The target is the B3 domain-containing transcription factor LEC2.

Target sequence: MSTFDNKKLRVLCEKELKNSDVGSLGRIVLPKRDAEANLPKLSDKEGIVVQMRDVFSMQSWSFKYKFWSNNKSRMYVLENTGEFVKQNGAEIGDFLTIYEDESKNLYFAMNGNSGLEHHHHHH

Starting nanobody (numbered sequentially, as is the target): QVQLQESGGGLVQAGGSLRLSCKASGIIFSLSTMTWYRQAPGKERELVALIGPDGYILTVDSVKGRFTISRDNVQNTVYLEMNNLKPEDTAVYYCNAYDLLTSRRYWGQGTQVTVSS

Backbone model:
């Protein structure tokens, strides 16, 4: 007998991946407005470890969520993303969406914007 | 050959209801996560709801209480029941399958839903 939760998801952050997000740097830059409005508040540069579940597989991933600062602003990043990008086949133009459920658990979806992972037949 | 065939779209007045279906072939449906997306003109494709192989369901807050996803593993079909439709629900609705064994993803061609005011 299967038991499942019906979870309602709120979008916290949407990021169209750029070249630097899928390269060898091992980090994804998050939109500042989304991060400051919706993600946990960061009090220091050490950041925090966040766990997120892939909505499609329910596989759990851990990332380092932190900011880098310059003289005038913060840049928010997820670090330790190299294996994640590789395993999901993430490419420039794909969208990373971060969600939370009503219990504040975090989820993500990596949504392709191209047909590279897309196999279907038209009738 | 993997095929996902959406149906059930159409023109409906605001407040109305539609039921979308997506019949899958060429995959092991019972081991796939099935997702409905939508894309309105000029907007990015957005996830609407998904249902996993073990029955877990995730829906986005914007369709809260109005849309219900379900699956029939005997008929290899996923459904989206849409109630109390609004003009902002106007979009092409796409079916997507994620195969948990191979991590491959497959898309249908989409079905148009148009909600008139």
């Amino acid at each position: 007998m299967s038991t499942f939760d019906n979870k309602k998801l709120r979008v916290l952050c949407e990021k169209e991946l750029k070249n630097s997000d899928v390269g060898s740097l091992g980090r994804i830059v998050l939109p500042k407005r989304d991060a400051e409005a919706n993600l946990p508040k960061l009090s220091d540069k050490e950041g925090i470890v966040v766990q997120m579940r892939d909505v499609f597989s329910m596989q759990s991933w851990s990332f380092k969520y932190k900011f880098w600062s310059n003289n005038k602003s913060r840049m928010y990043v997820l670090e330790n993303t190299g294996e994640f990008v590789k395993q999901n086949g993430a490419e420039i133009g794909d969208f990373l969406t971060i969600y939370e459920d009503e219990s504040k658990n975090l989820y993500f979806a990596m949504n392709g914007n191209s047909g590279l992972e897309h196999h279907h037949h038209h009738h | 050959q993997v095929q996902l065939q959406e149906s059930g779209g159409g023109l409906v007045q605001a407040g109305g209801s539609l039921r979308l279906s997506c019949k899958a072939s060429g995959i092991i449906f019972s081991l796939s996560t099935m997702t409905w997306y939508r894309q309105a003109p000029g907007k990015e494709r957005e996830l609407v709801a998904l249902i996993g192989p073990d029955g877990y369901i995730l829906t986005v807050d914007s369709v809260k209480g109005r849309f219900t996803i379900s699956r029939d593993n005997v008929q290899n079909t996923v459904y989206l029941e849409m109630n109390n439709l609004k003009p902002e629900d106007t979009a092409v609705y796409y079916c997507n399958a994620y195969d948990l064994l191979t991590s491959r993803r497959y898309w249908g061609q989409g079905t148009q839903v148009t909600v008139s005011s």

All structures and binding outcomes described here come from computation, and none has been measured.

## Mutant 1: T59Q

T59Q, in CDR2, leaves predicted binding about level with the starting design, which serves as the reference. Binder Thr59 forms backbone-to-backbone hydrogen bonds with target Lys7 and Leu9, and glutamine keeps them. Main-chain pairing depends little on the side chain, which probably explains the tolerance. The swap is not kept.

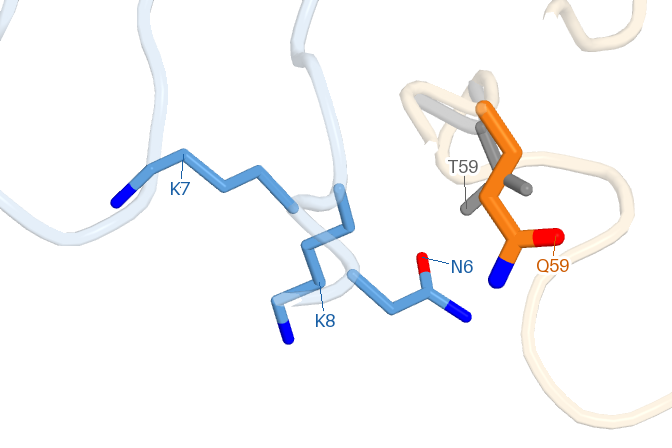
T59Q beside target Asn6, Lys7 and Lys8, with the old side chain in gray, the new one in orange and target residues in blue. Here and below, any dashes link polar atoms that lie close in one sampled model; the text goes by what most predictions agree on, which may be fewer bonds.

## Mutant 2: G55I+Y56M+I57S

G55I+Y56M+I57S is a poorer predicted binder and is dropped. In CDR2, Met56 still touches target Met58 but lacks the hydrogen bonds from Tyr56 to the backbone of target Val55 and Phe56. Binder Ser57 retains its main-chain pairing but loses isoleucine's contact with target Asn6, and binder Ile55 finds no steady partner. Either loss could contribute.

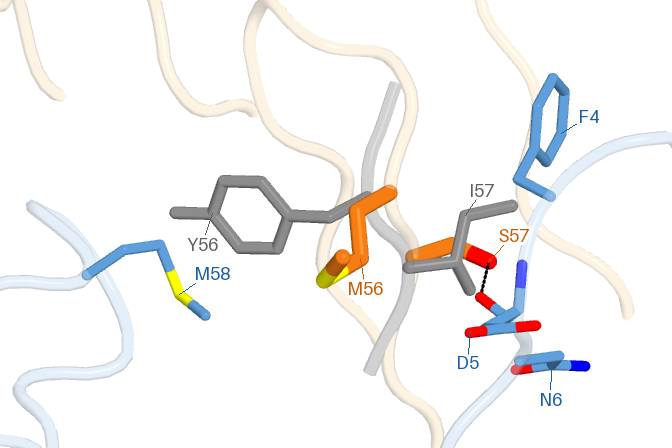
Y56M and I57S near target Phe4, Asp5, Asn6 and Met58, with the old binder laid onto the new pose.

## Mutant 3: L58F

With L58F, computed binding is essentially unchanged, so the reference stays. Leu58 of CDR2 rests against target Lys7, Leu9 and Val55, and phenylalanine also reaches target Met58 and Tyr107. This largely hydrophobic patch seems to have room for a ring, although the extra contact brings no clear benefit.

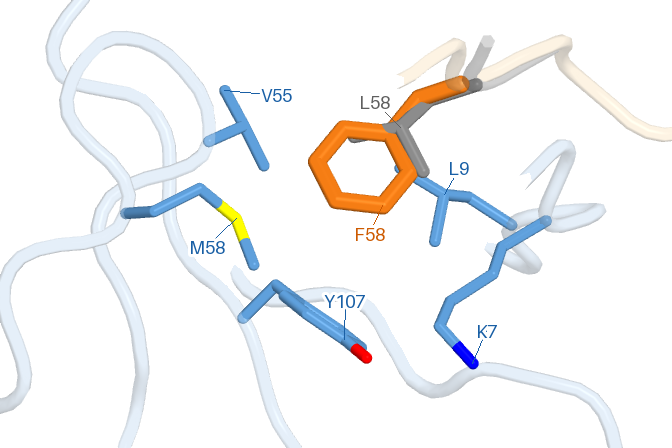
L58F among target Lys7, Leu9, Val55, Met58 and Tyr107.

## Mutant 4: S103G

The calculation is indifferent to S103G. Neither serine nor glycine at this CDR3 position holds a steady contact with the target, so there is presumably little to lose by removing the side chain. The reference is unchanged.

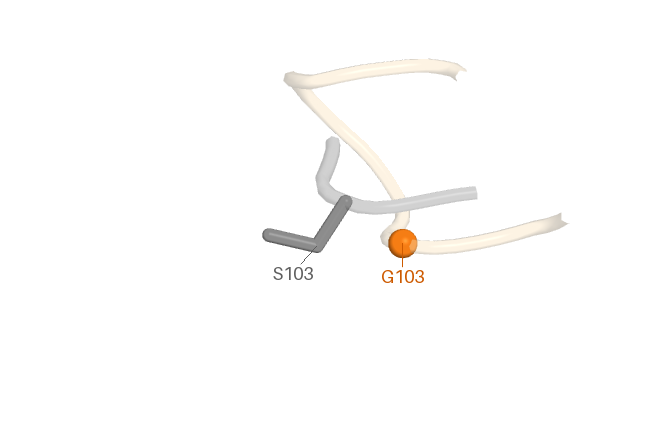
S103G, with no target residue close enough to be drawn.

## Mutant 5: T33V+Y56T+R105G

T33V+Y56T+R105G is strongly disfavored by the calculation, which can no longer place the binder reliably. In the reference, binder Thr33 (CDR1) hydrogen-bonds to the target backbone at Phe56, binder Tyr56 does so at Val55 and Phe56, and binder Arg105 (CDR3) at Met110. Valine has no hydroxyl, threonine is much shorter than tyrosine and glycine has no side chain, so several anchors probably disappear together.

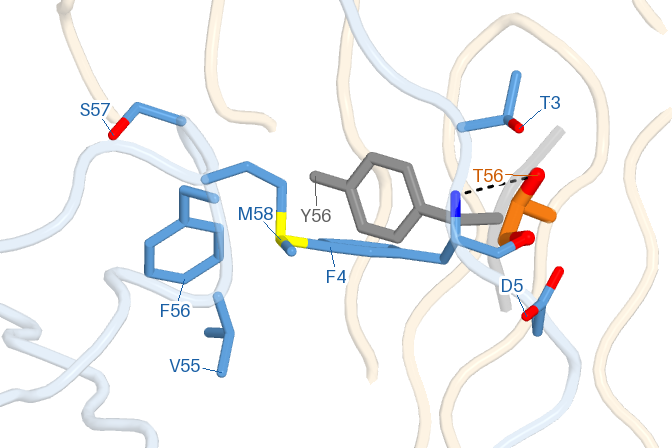
Y56T with target Phe4, Asp5, Val55, Phe56 and Met58.

## Mutant 6: T33V+L50F+R105L

Computed binding goes down sharply with T33V+L50F+R105L, and no dependable complex emerges. Binder Thr33, Leu50 (CDR2) and Arg105 all touch target Phe56 in the reference. The swaps remove hydrogen-bonding groups and add bulk beside that ring, which may spoil its fit, but their separate effects are unknown.

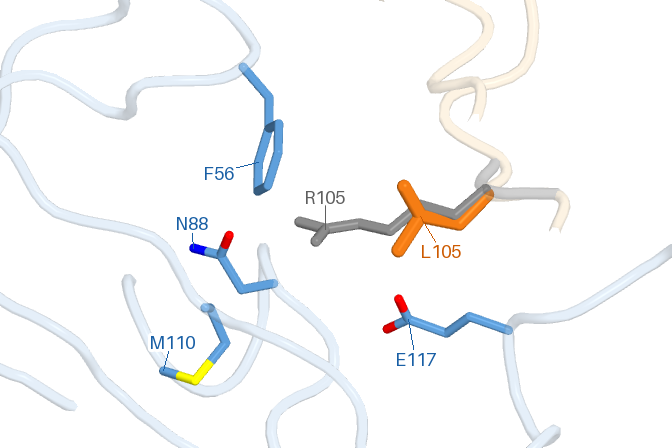
R105L laid onto the earlier design's pose, near target Phe56, Asn88, Met110 and Glu117.

## Mutant 7: Y98N

Y98N comes out about even in the prediction and is not adopted. Asparagine at this CDR3 position still meets target Phe56, as tyrosine does, and binder Leu100 gains a contact with target Ser57. In this background the aromatic ring appears dispensable.

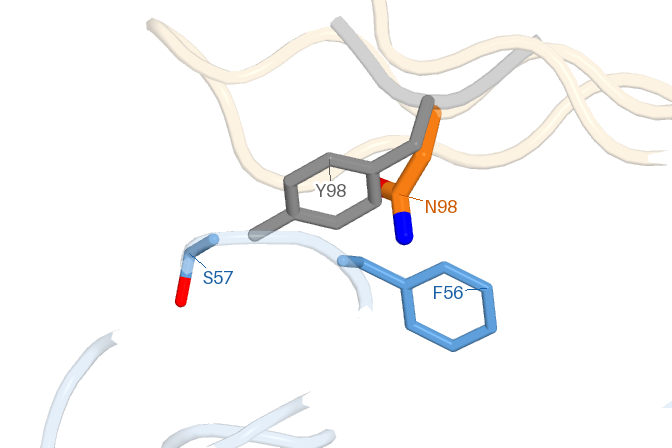
Y98N next to target Phe56 and Ser57.

## Mutant 8: G55Q+Y56S+Y106F

G55Q+Y56S+Y106F falls behind the reference in the prediction. Binder Ser56 only grazes target Asp5, giving up tyrosine's hydrogen bonds to the target backbone and its contact with target Met58. Binder Gln55 settles against target Phe4, while CDR3 position 106 stays marginal to the interface. Loss of the CDR2 tyrosine is the likeliest cause, though this mutant does not isolate it.

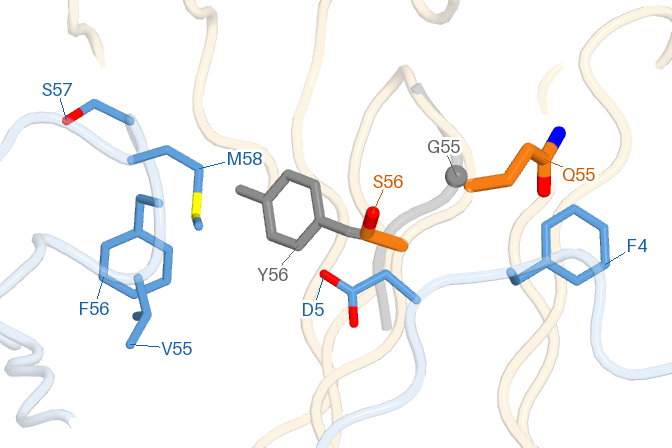
Y56S and G55Q with target Phe4, Asp5, Val55, Phe56 and Met58.

## Mutant 9: T35D+Y56D+L100Q

T35D+Y56D+L100Q is a much poorer predicted binder, with no trustworthy placement on the target. In the reference, binder Thr35 (CDR1) lies against target Phe56, binder Tyr56 bonds to its backbone and binder Leu100 (CDR3) brushes it. Burying carboxylates near a hydrophobic ring is generally costly, and may compound the loss of the tyrosine.

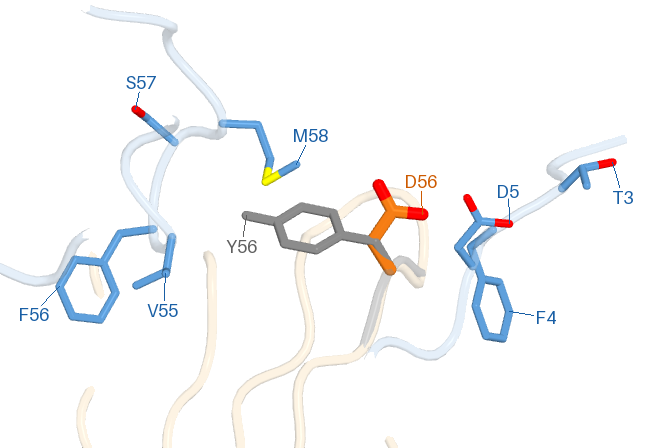
Y56D laid onto the earlier design's pose, near target Asp5, Val55, Phe56 and Met58.

## Mutant 10: L58I+L101T+R105Q

L58I+L101T+R105Q makes no appreciable difference to computed binding, and the starting design remains the reference. Binder Ile58 keeps leucine's partners, and CDR3 position 101 has no steady contact before or after. Binder Gln105 adds a hydrogen bond to target Asn111, but the pose shifts and framework Leu47 leaves target Phe56. The swaps could each be neutral or could offset one another.

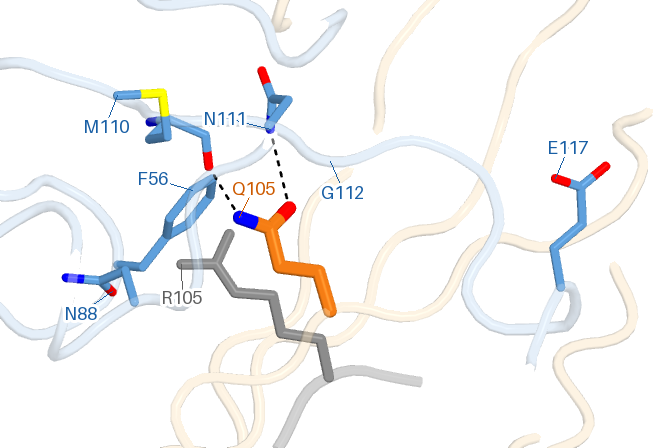
R105Q with target Phe56, Met110, Asn111 and Gly112.

## Mutant 11: R105Q

R105Q alone comes out ahead in the prediction and becomes the reference. Like arginine, glutamine lies against target Phe56 and bonds to the backbone of target Met110, but its amide also suits a hydrogen bond to target Asn111, a plausible source of the gain. Framework Trp107 now meets target Asn111 and Gly115, and framework Leu47 trades target Phe56 for Tyr99, while binder Ile57 loses its backbone bond to target Asp5. By implication, L58I, L101T or both mask this benefit in mutant 10.

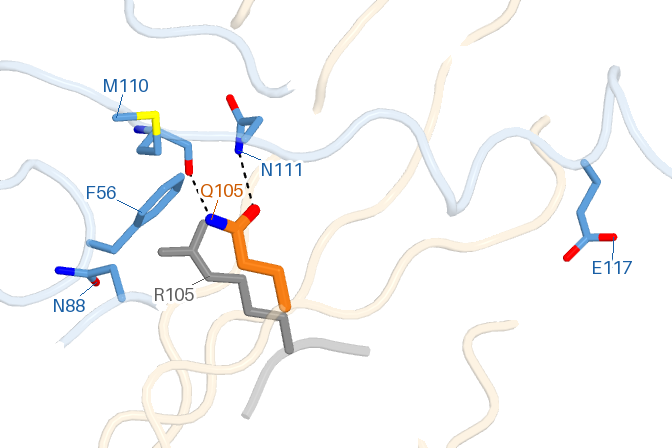
R105Q with target Phe56, Asn88, Met110, Asn111 and Glu117.

## Mutant 12: T35S+P53A+S103G

Computed binding goes up with T35S+P53A+S103G, and all three swaps join R105Q in the reference. Their own contacts do not explain the gain: binder Ser35 skims target Phe56 as threonine does, and binder Ala53 (CDR2) and Gly103 have no steady partners. Elsewhere, framework Asp61 gains a salt bridge with target Lys8, and binder Leu100 reaches target Ser57. The effect may be indirect, and no single swap can be credited.

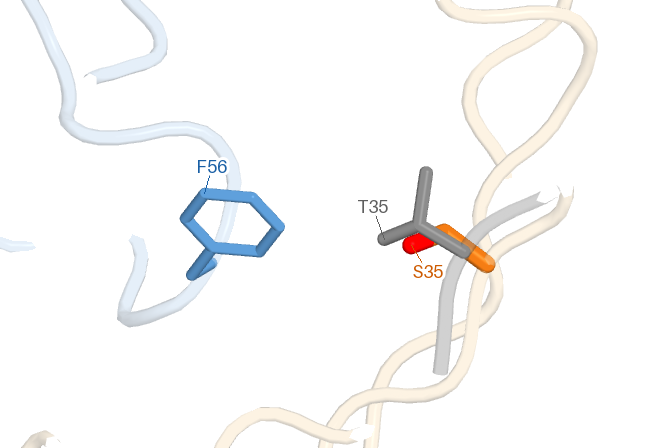
T35S beside target Phe56.

## Mutant 13: T33V+I57V+L58V

T33V+I57V+L58V comes out far behind the new reference in the prediction. Binder Val33 still touches target Phe56 but, with a methyl replacing the hydroxyl, loses the hydrogen bond to its backbone. Binder Val58 keeps target Leu9 and falls short of Lys7 and Val55, whereas binder Val57 preserves isoleucine's contacts. Positions 33 and 58 of the binder are therefore the more likely causes.

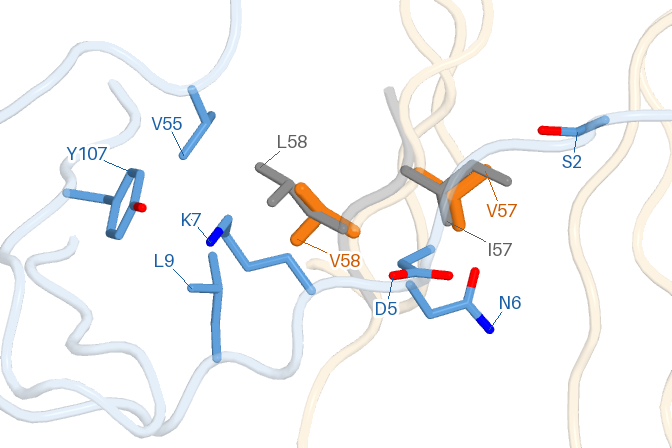
I57V and L58V with target Asn6, Lys7, Leu9, Val55 and Tyr107.

## Mutant 14: Y98N

On the current reference, Y98N is disfavored by the calculation. Binder Asn98 still contacts target Phe56, but framework Asp61 and Lys64 both disengage from target Lys8, breaking the salt bridge. The local contacts do not explain this distant change. Comparison with mutant 7 shows that a swap tolerated in one background can carry a predicted cost in another.

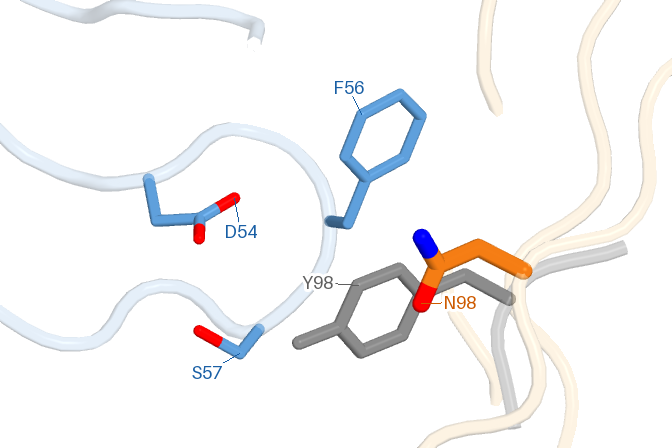
Y98N near target Asp54, Phe56 and Ser57.

## Mutant 15: Y56L

Y56L makes a far poorer predicted binder. Leucine contacts target Lys7, Val55 and Tyr107 but cannot supply tyrosine's hydrogen bonds to the backbone of target Val55 and Phe56. The binder shifts, and its framework Tyr37, Glu44 and Leu47 lose their packing against target Asn111, Phe95 and Tyr99, respectively. New contacts, including a salt bridge from binder Asp54 to target Arg53, do not compensate. This single swap suggests that the tyrosine helps orient the whole binder.

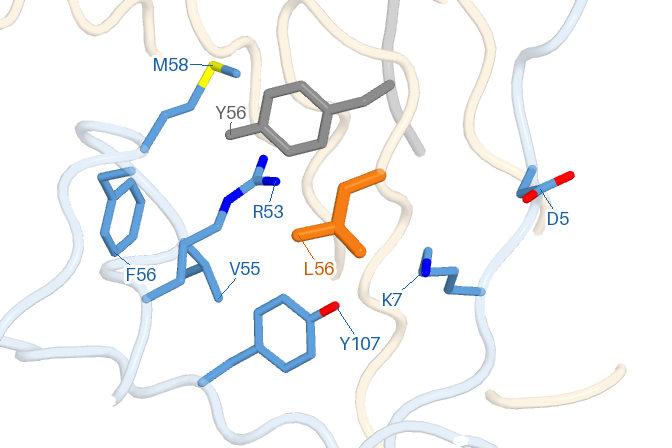
Y56L among target Lys7, Arg53, Val55, Phe56, Met58 and Tyr107.

## Mutant 16: L58V

L58V lowers computed binding. As in mutant 13, the shorter side chain holds target Leu9 but loses Lys7 and Val55, apparently underfilling the patch. The salt bridge from binder Asp61 to target Lys8 also goes. The decline is smaller than in mutant 13, suggesting that T33V or I57V adds to the cost there.

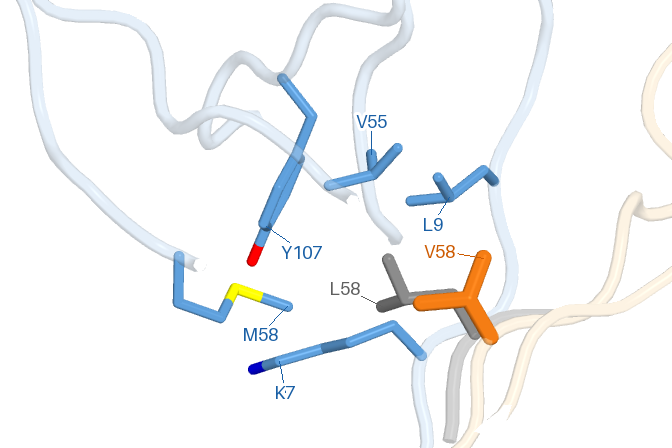
L58V with target Lys7, Leu9, Val55, Met58 and Tyr107.

## Mutant 17: L58Q

The calculation heavily disfavors L58Q and yields no reliable binding geometry. Glutamine has enough length to replace leucine, but would bring a polar amide against target Leu9 and Val55. Taken with the tolerance of phenylalanine, this points to a need for hydrophobic character as well as reach.

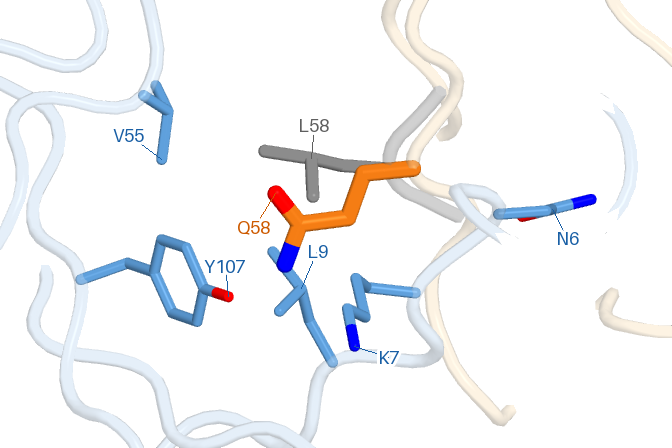
L58Q laid onto the earlier design's pose, near target Asn6, Lys7, Leu9, Val55 and Tyr107.

## Mutant 18: S35Y+L50P+Y56H

S35Y+L50P+Y56H trails the reference by a wide margin in the prediction, and its position on the target is uncertain. In the binder, Tyr35 could crowd the space for target Phe56, Pro50 could distort its own strand, and His56 may not reach the target backbone as tyrosine does. These possibilities cannot be separated.

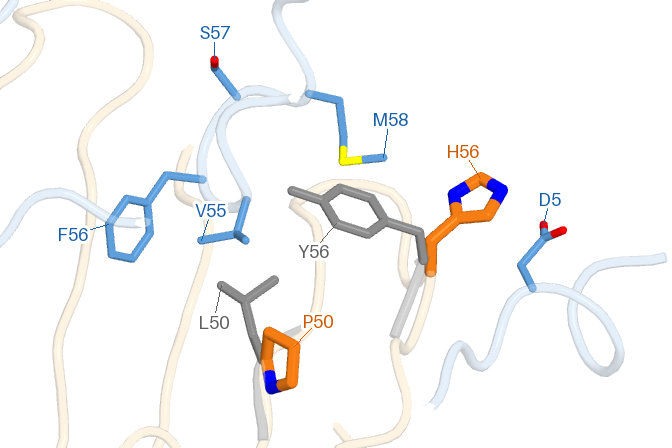
Y56H and L50P laid onto the earlier design's pose, near target Val55, Phe56, Ser57 and Met58.

## Mutant 19: N96F

With N96F, computed binding goes down and the reference stands. Asn96 of CDR3 makes only glancing contact with target Phe56 and Asn111. Phenylalanine sits more firmly against target Phe56, but binder Gln105 loses both its contact with that residue and its hydrogen bond to target Asn111. The added ring seems to displace a more useful neighbor.

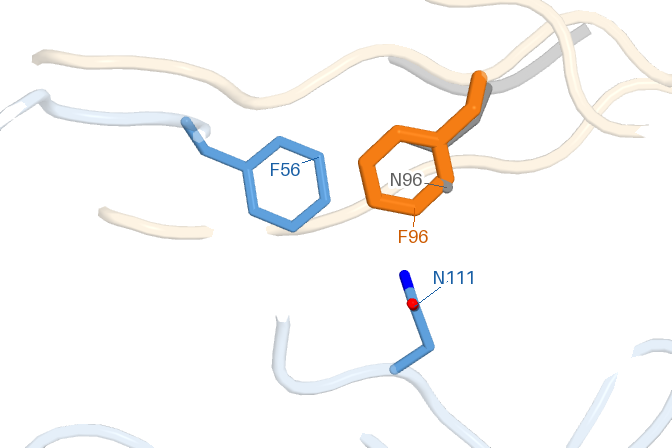
N96F beside target Phe56 and Asn111.

## Final design and target preferences

The best design is mutant 12, which carries T35S+P53A+S103G+R105Q. It is a far better predicted binder than the starting nanobody, and its interface is modelled with confidence.

Final sequence: QVQLQESGGGLVQAGGSLRLSCKASGIIFSLSTMSWYRQAPGKERELVALIGADGYILTVDSVKGRFTISRDNVQNTVYLEMNNLKPEDTAVYYCNAYDLLTGRQYWGQGTQVTVSS

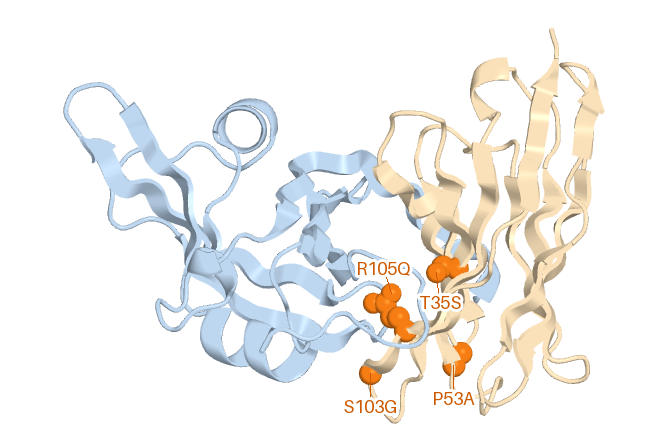
The final complex, with the target in pale blue, the binder in pale orange and side chains that differ from the start as orange spheres.

The predictions favor a binder that surrounds target Phe56 and hydrogen-bonds to the nearby backbone. Binder Thr33, Leu50, Tyr98 and Gln105 contact that residue, while binder Thr33 and Tyr56 bond to the main chain of its loop. Tyrosine is preferred at binder position 56, where every mutant carrying a replacement falls behind. The case for a hydroxyl at binder position 33 rests only on combined swaps. At binder position 105, glutamine is favored over arginine, probably because it engages target Asn111 as well as Met110.

Along the target strand from Asn6 to Leu9, binder Ile57, Thr59 and Asp61 pair through their backbones, and Asp61 adds a salt bridge to target Lys8. Here the predictions favor a sizeable hydrophobic side chain, leucine or phenylalanine, at binder position 58. Framework Tyr37, Glu44, Leu47 and Trp107 extend the modelled interface over target Phe95, Tyr99 and Asn111.

The calculations argue against a short or polar side chain at binder position 58, phenylalanine at 96 and, in the final background, asparagine at 98. A small, neutral residue appears safest at binder position 35, although aspartate and tyrosine are tested there only alongside other swaps. Extra hydrophobic contact is not favored where it costs the hydrogen bonds of binder Tyr56 or Gln105.